Mutations in a minibinder against a DUF3489 domain-containing protein

The target was a DUF3489 domain-containing protein from Sphingomonadales.

Target sequence: MTKASKTASESVDLKAPVPKTKRAIVVALLSRPDGASLAEIVAATDWLAHTARAALTGLKKQGHVLSSVKNDGVRRYRITGGIAQ

Starting binder sequence: SIAADLARLNRIADQLEDALDDDDGGANGEELRRLKNQFKDIILRIYEAVGVSEEKRERVLNWDGDKDEMEDLFADLVKAVGEDEAEARRRN

Computed backbone of the complex, before any changes:
Amino acid sequence: MTKASKTASESVDLKAPVPKTKRAIVVALLSRPDGASLAEIVAATDWLAHTARAALTGLKKQGHVLSSVKNDGVRRYRITGGIAQ
Amino acid sequence: SIAADLARLNRIADQLEDALDDDDGGANGEELRRLKNQFKDIILRIYEAVGVSEEKRERVLNWDGDKDEMEDLFADLVKAVGEDEAEARRRN
């Protein structure tokens, strides 16, 4: 039997479930199994398209692992892993 | 204008992303070269207007078409434009 609890400090008791930042909205969209297209990100954030494109690269720099696939002429992006730290 | 150039650059980036991912058709090498040149030219024009370090300009000039570097160049450009806009607003 292995020592399972290294530091059992549960401190997440007050959540703000409303995503107030547009970055949080983007992460949520990309965390879905089907991900999101750039157009969907633009629609959800009200950003300009170039801003949304740059945000994807910013997520990669923060340690998220992103992938994309082109499906029927539409490129969709997803977060497939990655831990910033 | 910078806004018009950013919109055009985003459309070129879309085309580059598709072209760099679709390597089974290699028949459009001339188009890919044109897209790469347009990408660089627009970034350099915006950098001239914004006033960036020589290192940023050199990085653009040295880009050889790598897709990951293209994404970084685009993101760095958007950041540079945003910092210039924020600086201008603070002076008002």

All structures and changes in binding described here were computed by a model that evaluated predicted interfaces, and none was measured.

The first variant made two mutations in the starting binder, D14E in helix 1 and E83Q in helix 4. Predicted binding was improved. D14 had formed a salt bridge with target R53, whereas the longer E14 only grazed that arginine, and position 83 had no stable contact with the target in either form. These contacts did not explain the gain. Both mutations were kept, and this variant became the template, the best design so far and the one on which further mutations were made.

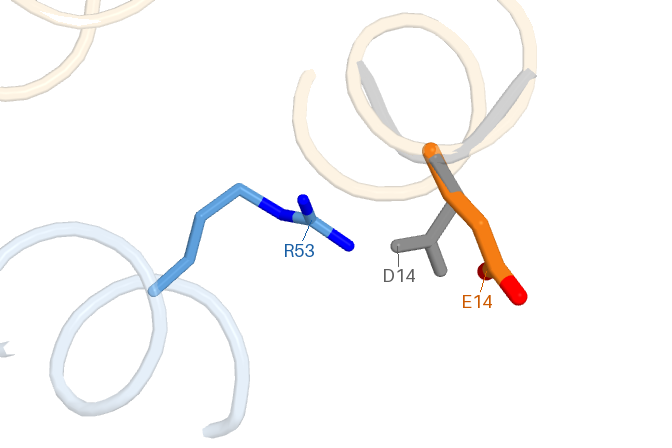
D14E beside target R53, with the old binder overlaid on the new pose, the old side chain in gray, the new one in orange and the target residue in blue. Dashes in these pictures mark polar contacts in a single prediction; a bond that most other predictions lack is treated as absent in the text.

N10Q and E14I in helix 1 were combined with the loop mutation D21E. Computed binding went down sharply. In the template, N10 lay against target A49 and H50 and hydrogen-bonded to R53, E14 brushed R53, and D21 paired with target R75. The variant could not be placed reliably on the target, so its contacts were unknown. A longer amide at position 10 or a branched hydrophobic residue beside R53 may have fitted poorly.

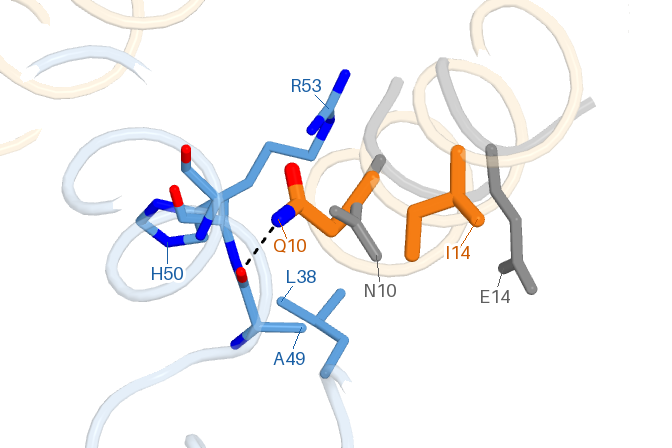
N10Q and E14I with target L38, A49, H50 and R53.

A3L in helix 1, A88Q in helix 4 and N92Q at the C-terminus were together predicted to improve binding. A3 had made no lasting contact, while the larger L3 just reached target L48 and H50. Positions 88 and 92 engaged the target neither before nor after. A little extra hydrophobic contact was a plausible reason for the gain, although the leucine was not tested alone. All three mutations entered the template.

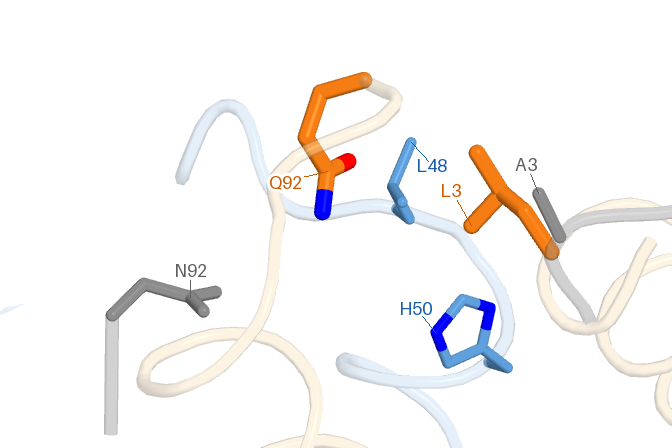
A3L and N92Q, shown with target L48 and H50.

With the loop mutation D24G and the reversion Q92N, predicted binding was essentially unchanged. Neither position held a steady contact with the target, whichever residue it carried, which was consistent with the small effect of removing a charge at one and shortening an amide at the other. The template kept D24 and Q92.

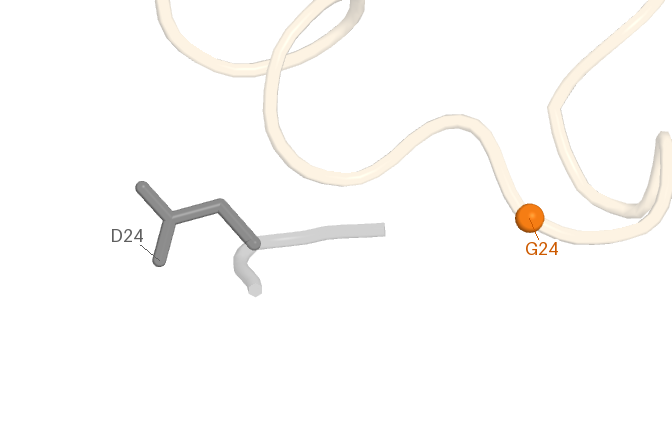
D24G, with the old binder overlaid on the new pose and no target residue near enough to be drawn.

A set of helix 1 mutations, L9A, E14D and E17Q, was computed to be unfavorable. E17 had formed salt bridges with target R53 and R75, rested against R75 and Y77, and hydrogen-bonded to Y77. The neutral Q17 kept that hydrogen bond and the packing against R75 but lost the salt bridges. D14 regained its bridge to R53, binder E71 switched from target K60 to R53, and position 9 stayed out of the interface. Losing the charge between the arginines was a likely cost, though the other mutations may have contributed.

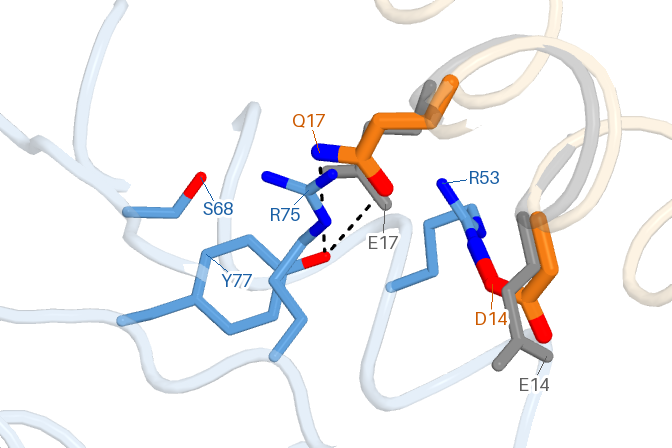
E17Q and E14D among target R53, S68, R75 and Y77.

The next variant carried L3R and A13M in helix 1 and D24Q in the loop, and its predicted binding was reduced. R3 packed against target L48, where L3 had only skimmed L48 and H50. M13 sat against target R53 as the alanine had, and position 24 remained out of contact. The contacts offered no clear cause. One possibility was that adding an arginine and removing an aspartate made the binder less complementary to a site rich in lysine and arginine.

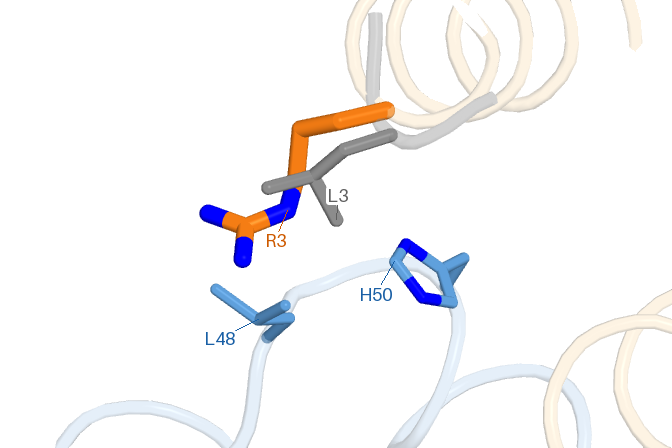
L3R next to target L48 and H50.

D72T, F74I and V78L, all in helix 4, were predicted to impair binding severely. The ring of F74 had packed against target H50 and R53, but I74 made only glancing contact with R53. L78 kept the valine's contact with H50 and lost the one with target A54. Binder A75 also came away from A54, while E71 gained contact with target T57. Position 72 remained at the fringe of target T57 and K61. The changed side-chain shapes seemed to spoil the close fit of helix 4 against the target helix.

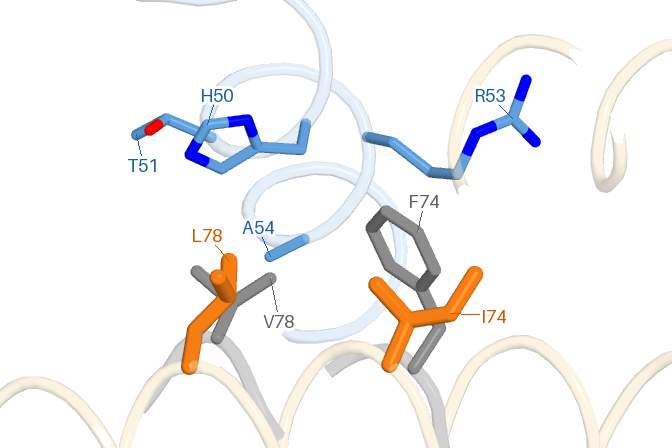
V78L and F74I facing target H50, T51, R53 and A54.

When N10Y and A13Y in helix 1 were joined by F74E in helix 4, computed binding went far down. All three original residues had contacted target R53, and N10 and F74 had also lain against target H50. No dependable structure of the new complex emerged. The tyrosines may have crowded a space suited to small residues, and glutamate would have lacked the broad nonpolar face of phenylalanine.

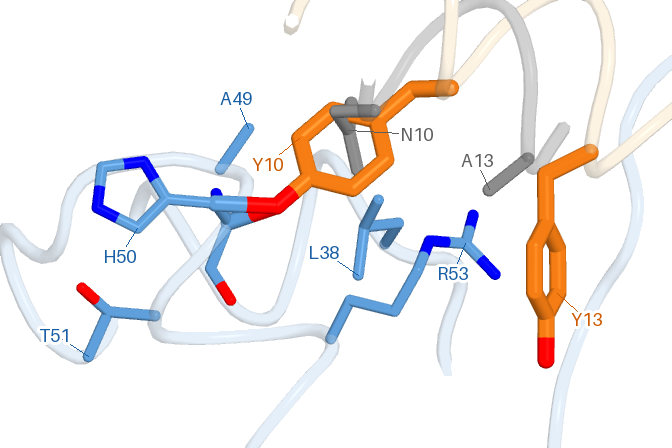
N10Y and A13Y with target L38, A49, H50, T51 and R53.

The neighboring helix 1 mutations E17D and D18W were computed to be strongly unfavorable. D17 still paired with target R75 but no longer reached R53 or Y77. W18 lay against target K70 and G73, giving up the salt bridges that D18 had made with K70 and R75. Binder D22 picked up a bridge to K70, and E71 moved from target K60 to R53. The result suggested that position 17 needed length as well as charge, that packing at position 18 was a poor substitute for an acid, or both.

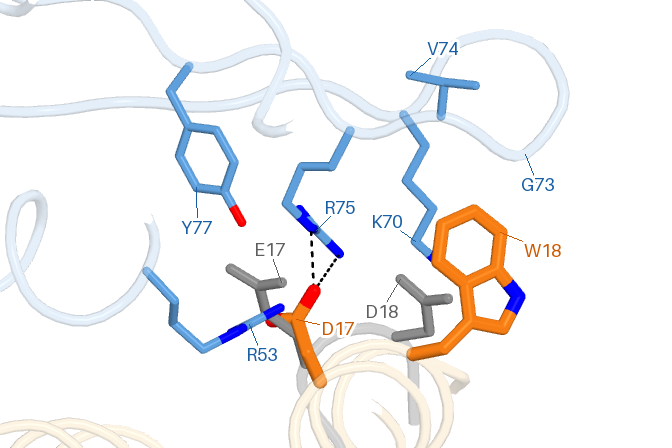
E17D and D18W among target R53, K70, G73, V74, R75 and Y77.

Another variant changed helix 4 through E71Q, F74W and V78Q. Predicted binding was greatly reduced. In the template, E71 formed a salt bridge with target K60, F74 covered target H50 and R53, and V78 met target H50 and A54. The model gave no trustworthy arrangement for the variant. The lost charge, the larger ring and the polar group at a nonpolar contact were all possible causes, and they could not be separated.

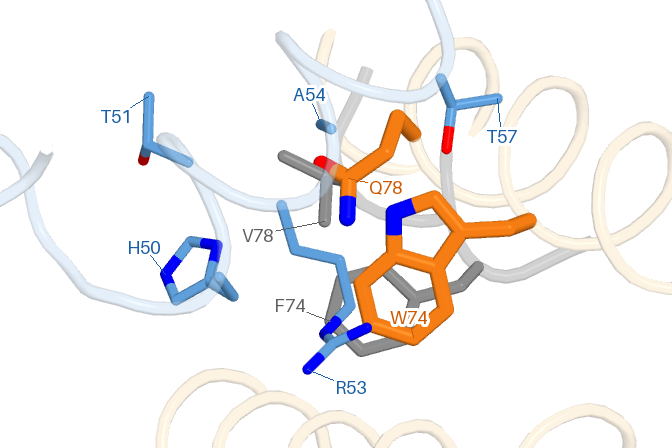
F74W and V78Q opposite target H50, T51, R53, A54 and T57.

L6I and E17M in helix 1, together with F74L in helix 4, sent computed binding steeply down. L6 and F74 had both rested on target H50, and E17 had linked target R53, R75 and Y77. How the variant sat on the target was uncertain. Methionine could not have replaced the salt bridges of glutamate, and the other mutations, although still hydrophobic, may have altered the fit around H50.

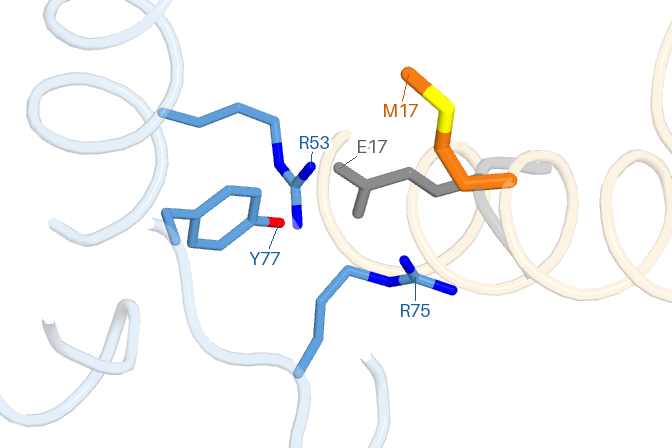
E17M near target R53, R75 and Y77, with the variant superimposed on the template's pose.

The combination of E14R and D18V in helix 1 with the terminal Q92L was predicted to impair binding heavily. E14 had been at the edge of target R53, D18 had paired with target K70 and R75, and Q92 had made no regular contact. With no reliable placement for the variant, the explanation rested on chemistry: R14 may have repelled R53, and V18 would have offered no negative charge to its basic neighbors.

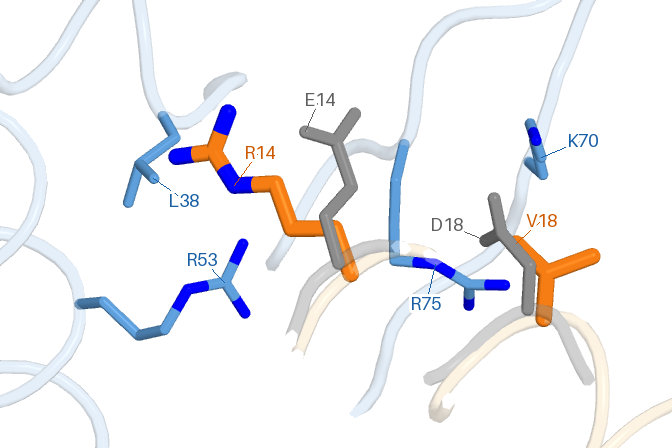
D18V and E14R near target L38, R53, K70 and R75, with the variant superimposed on the template's pose.

For E14M and E17A in helix 1, predicted binding was again much reduced, and the binding geometry was left unresolved. The mutations removed the acids closest to target R53 on this helix. Alanine was also presumably too short to reproduce the contacts of E17 with target R75 and Y77. Since E14 had touched the target only lightly, E17A looked the likelier cause, although the pair did not establish that.

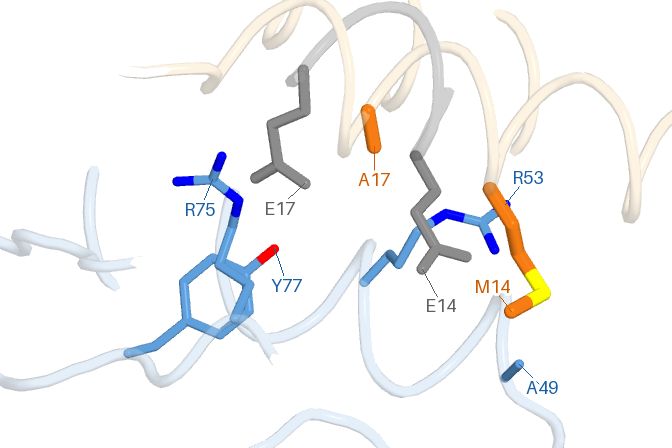
E17A and E14M with target A49, R53, R75 and Y77.

A13V in helix 1 and D21E in the loop left predicted binding about the same. V13 lay against target R53 as A13 had, and E21 preserved the salt bridge with target R75. Elsewhere, binder E14 gained a bridge to R53 and N10 lost its packing against target H50. The tolerance of D21E here suggested that the earlier loss with N10Q, E14I and D21E owed more to the first two. The template was not replaced.

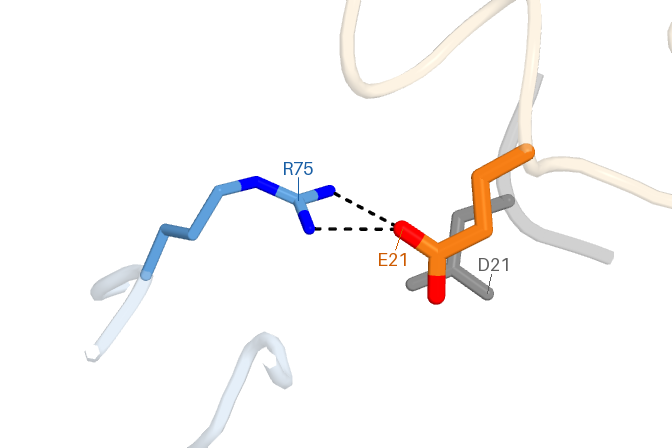
D21E beside target R75.

Pairing L3F with E17Q in helix 1 was computed to be unfavorable. F3 packed more fully against target L48 and H50 than the leucine had. Q17 hydrogen-bonded to target R53 and Y77 and stayed against R75, but without salt bridges, and binder E71 again left target K60 for R53. As in the earlier variant containing E17Q, a neutral amide appeared to be an incomplete replacement for the carboxylate, here even with added packing at position 3.

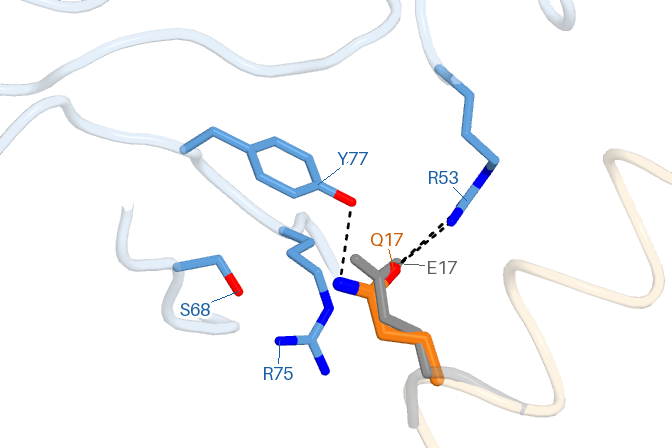
E17Q among target R53, S68, R75 and Y77.

With E17P in helix 1, D24E in the loop and E71D in helix 4, computed binding went down by a wide margin. No credible pose was found from which to read new contacts. Proline removed the carboxylate that had engaged target R53, R75 and Y77 and, lacking a backbone NH, probably disturbed the helix. The shorter D71 may also have reached target K60 less easily than E71. D24 had made no steady contact in the template.

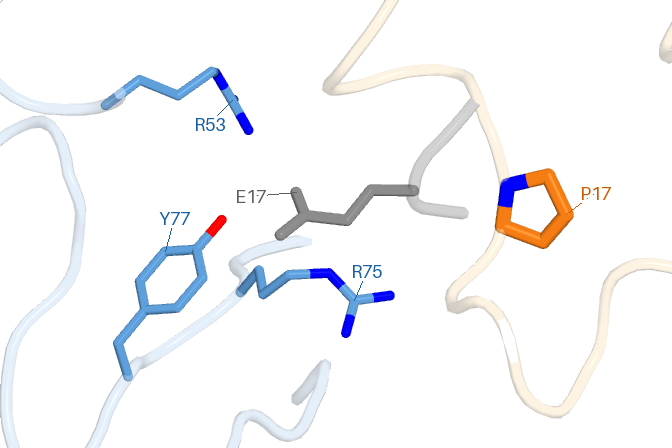
E17P near target R53, R75 and Y77, with the variant superimposed on the template's pose.

The best design overall was the third variant, which carried A3L, D14E, E83Q, A88Q and N92Q. Its predicted binding was improved over the starting binder, and its interface was modelled with confidence. It retained the starting contacts apart from the salt bridge at position 14, and added salt bridges from binder D18 to target K70 and from binder D76 to target K61.

Final binder sequence: SILADLARLNRIAEQLEDALDDDDGGANGEELRRLKNQFKDIILRIYEAVGVSEEKRERVLNWDGDKDEMEDLFADLVKAVGQDEAEQRRRQ

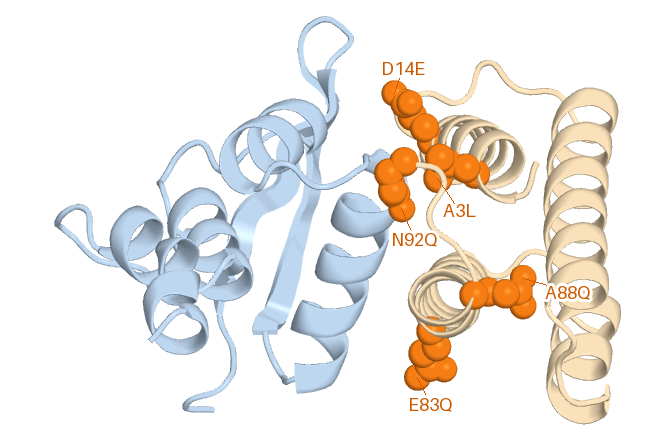
The whole final complex, with the target in pale blue, the binder in pale orange and the side chains that differ from the start as orange spheres.

The predictions favored a binder that met this target's basic residues with acids and fitted closely around target H50, R53 and A54. On helix 1, they favored glutamate at position 17, with the charge and reach to engage target R53, R75 and Y77 together. Every variant that replaced it had reduced predicted binding, least severely those with glutamine. Binder D18, an aspartate or glutamate at 21, E71 and D76 supplied further partners for target K70, R75, K60 and K61. The favored packing came from aromatic F74, aliphatic L6 and V78, small A75 and alanine or valine at 13, with the short amide of N10 hydrogen-bonding to target R53. Leucine at binder position 3 was a possible additional benefit.

The predictions disfavored variants that removed the acids at binder positions 17 and 18, shortened E17, introduced arginine at 3 or 14, enlarged N10, or replaced F74 or V78. Because every variant carried several mutations, these preferences were inferences from combinations rather than effects isolated at single positions.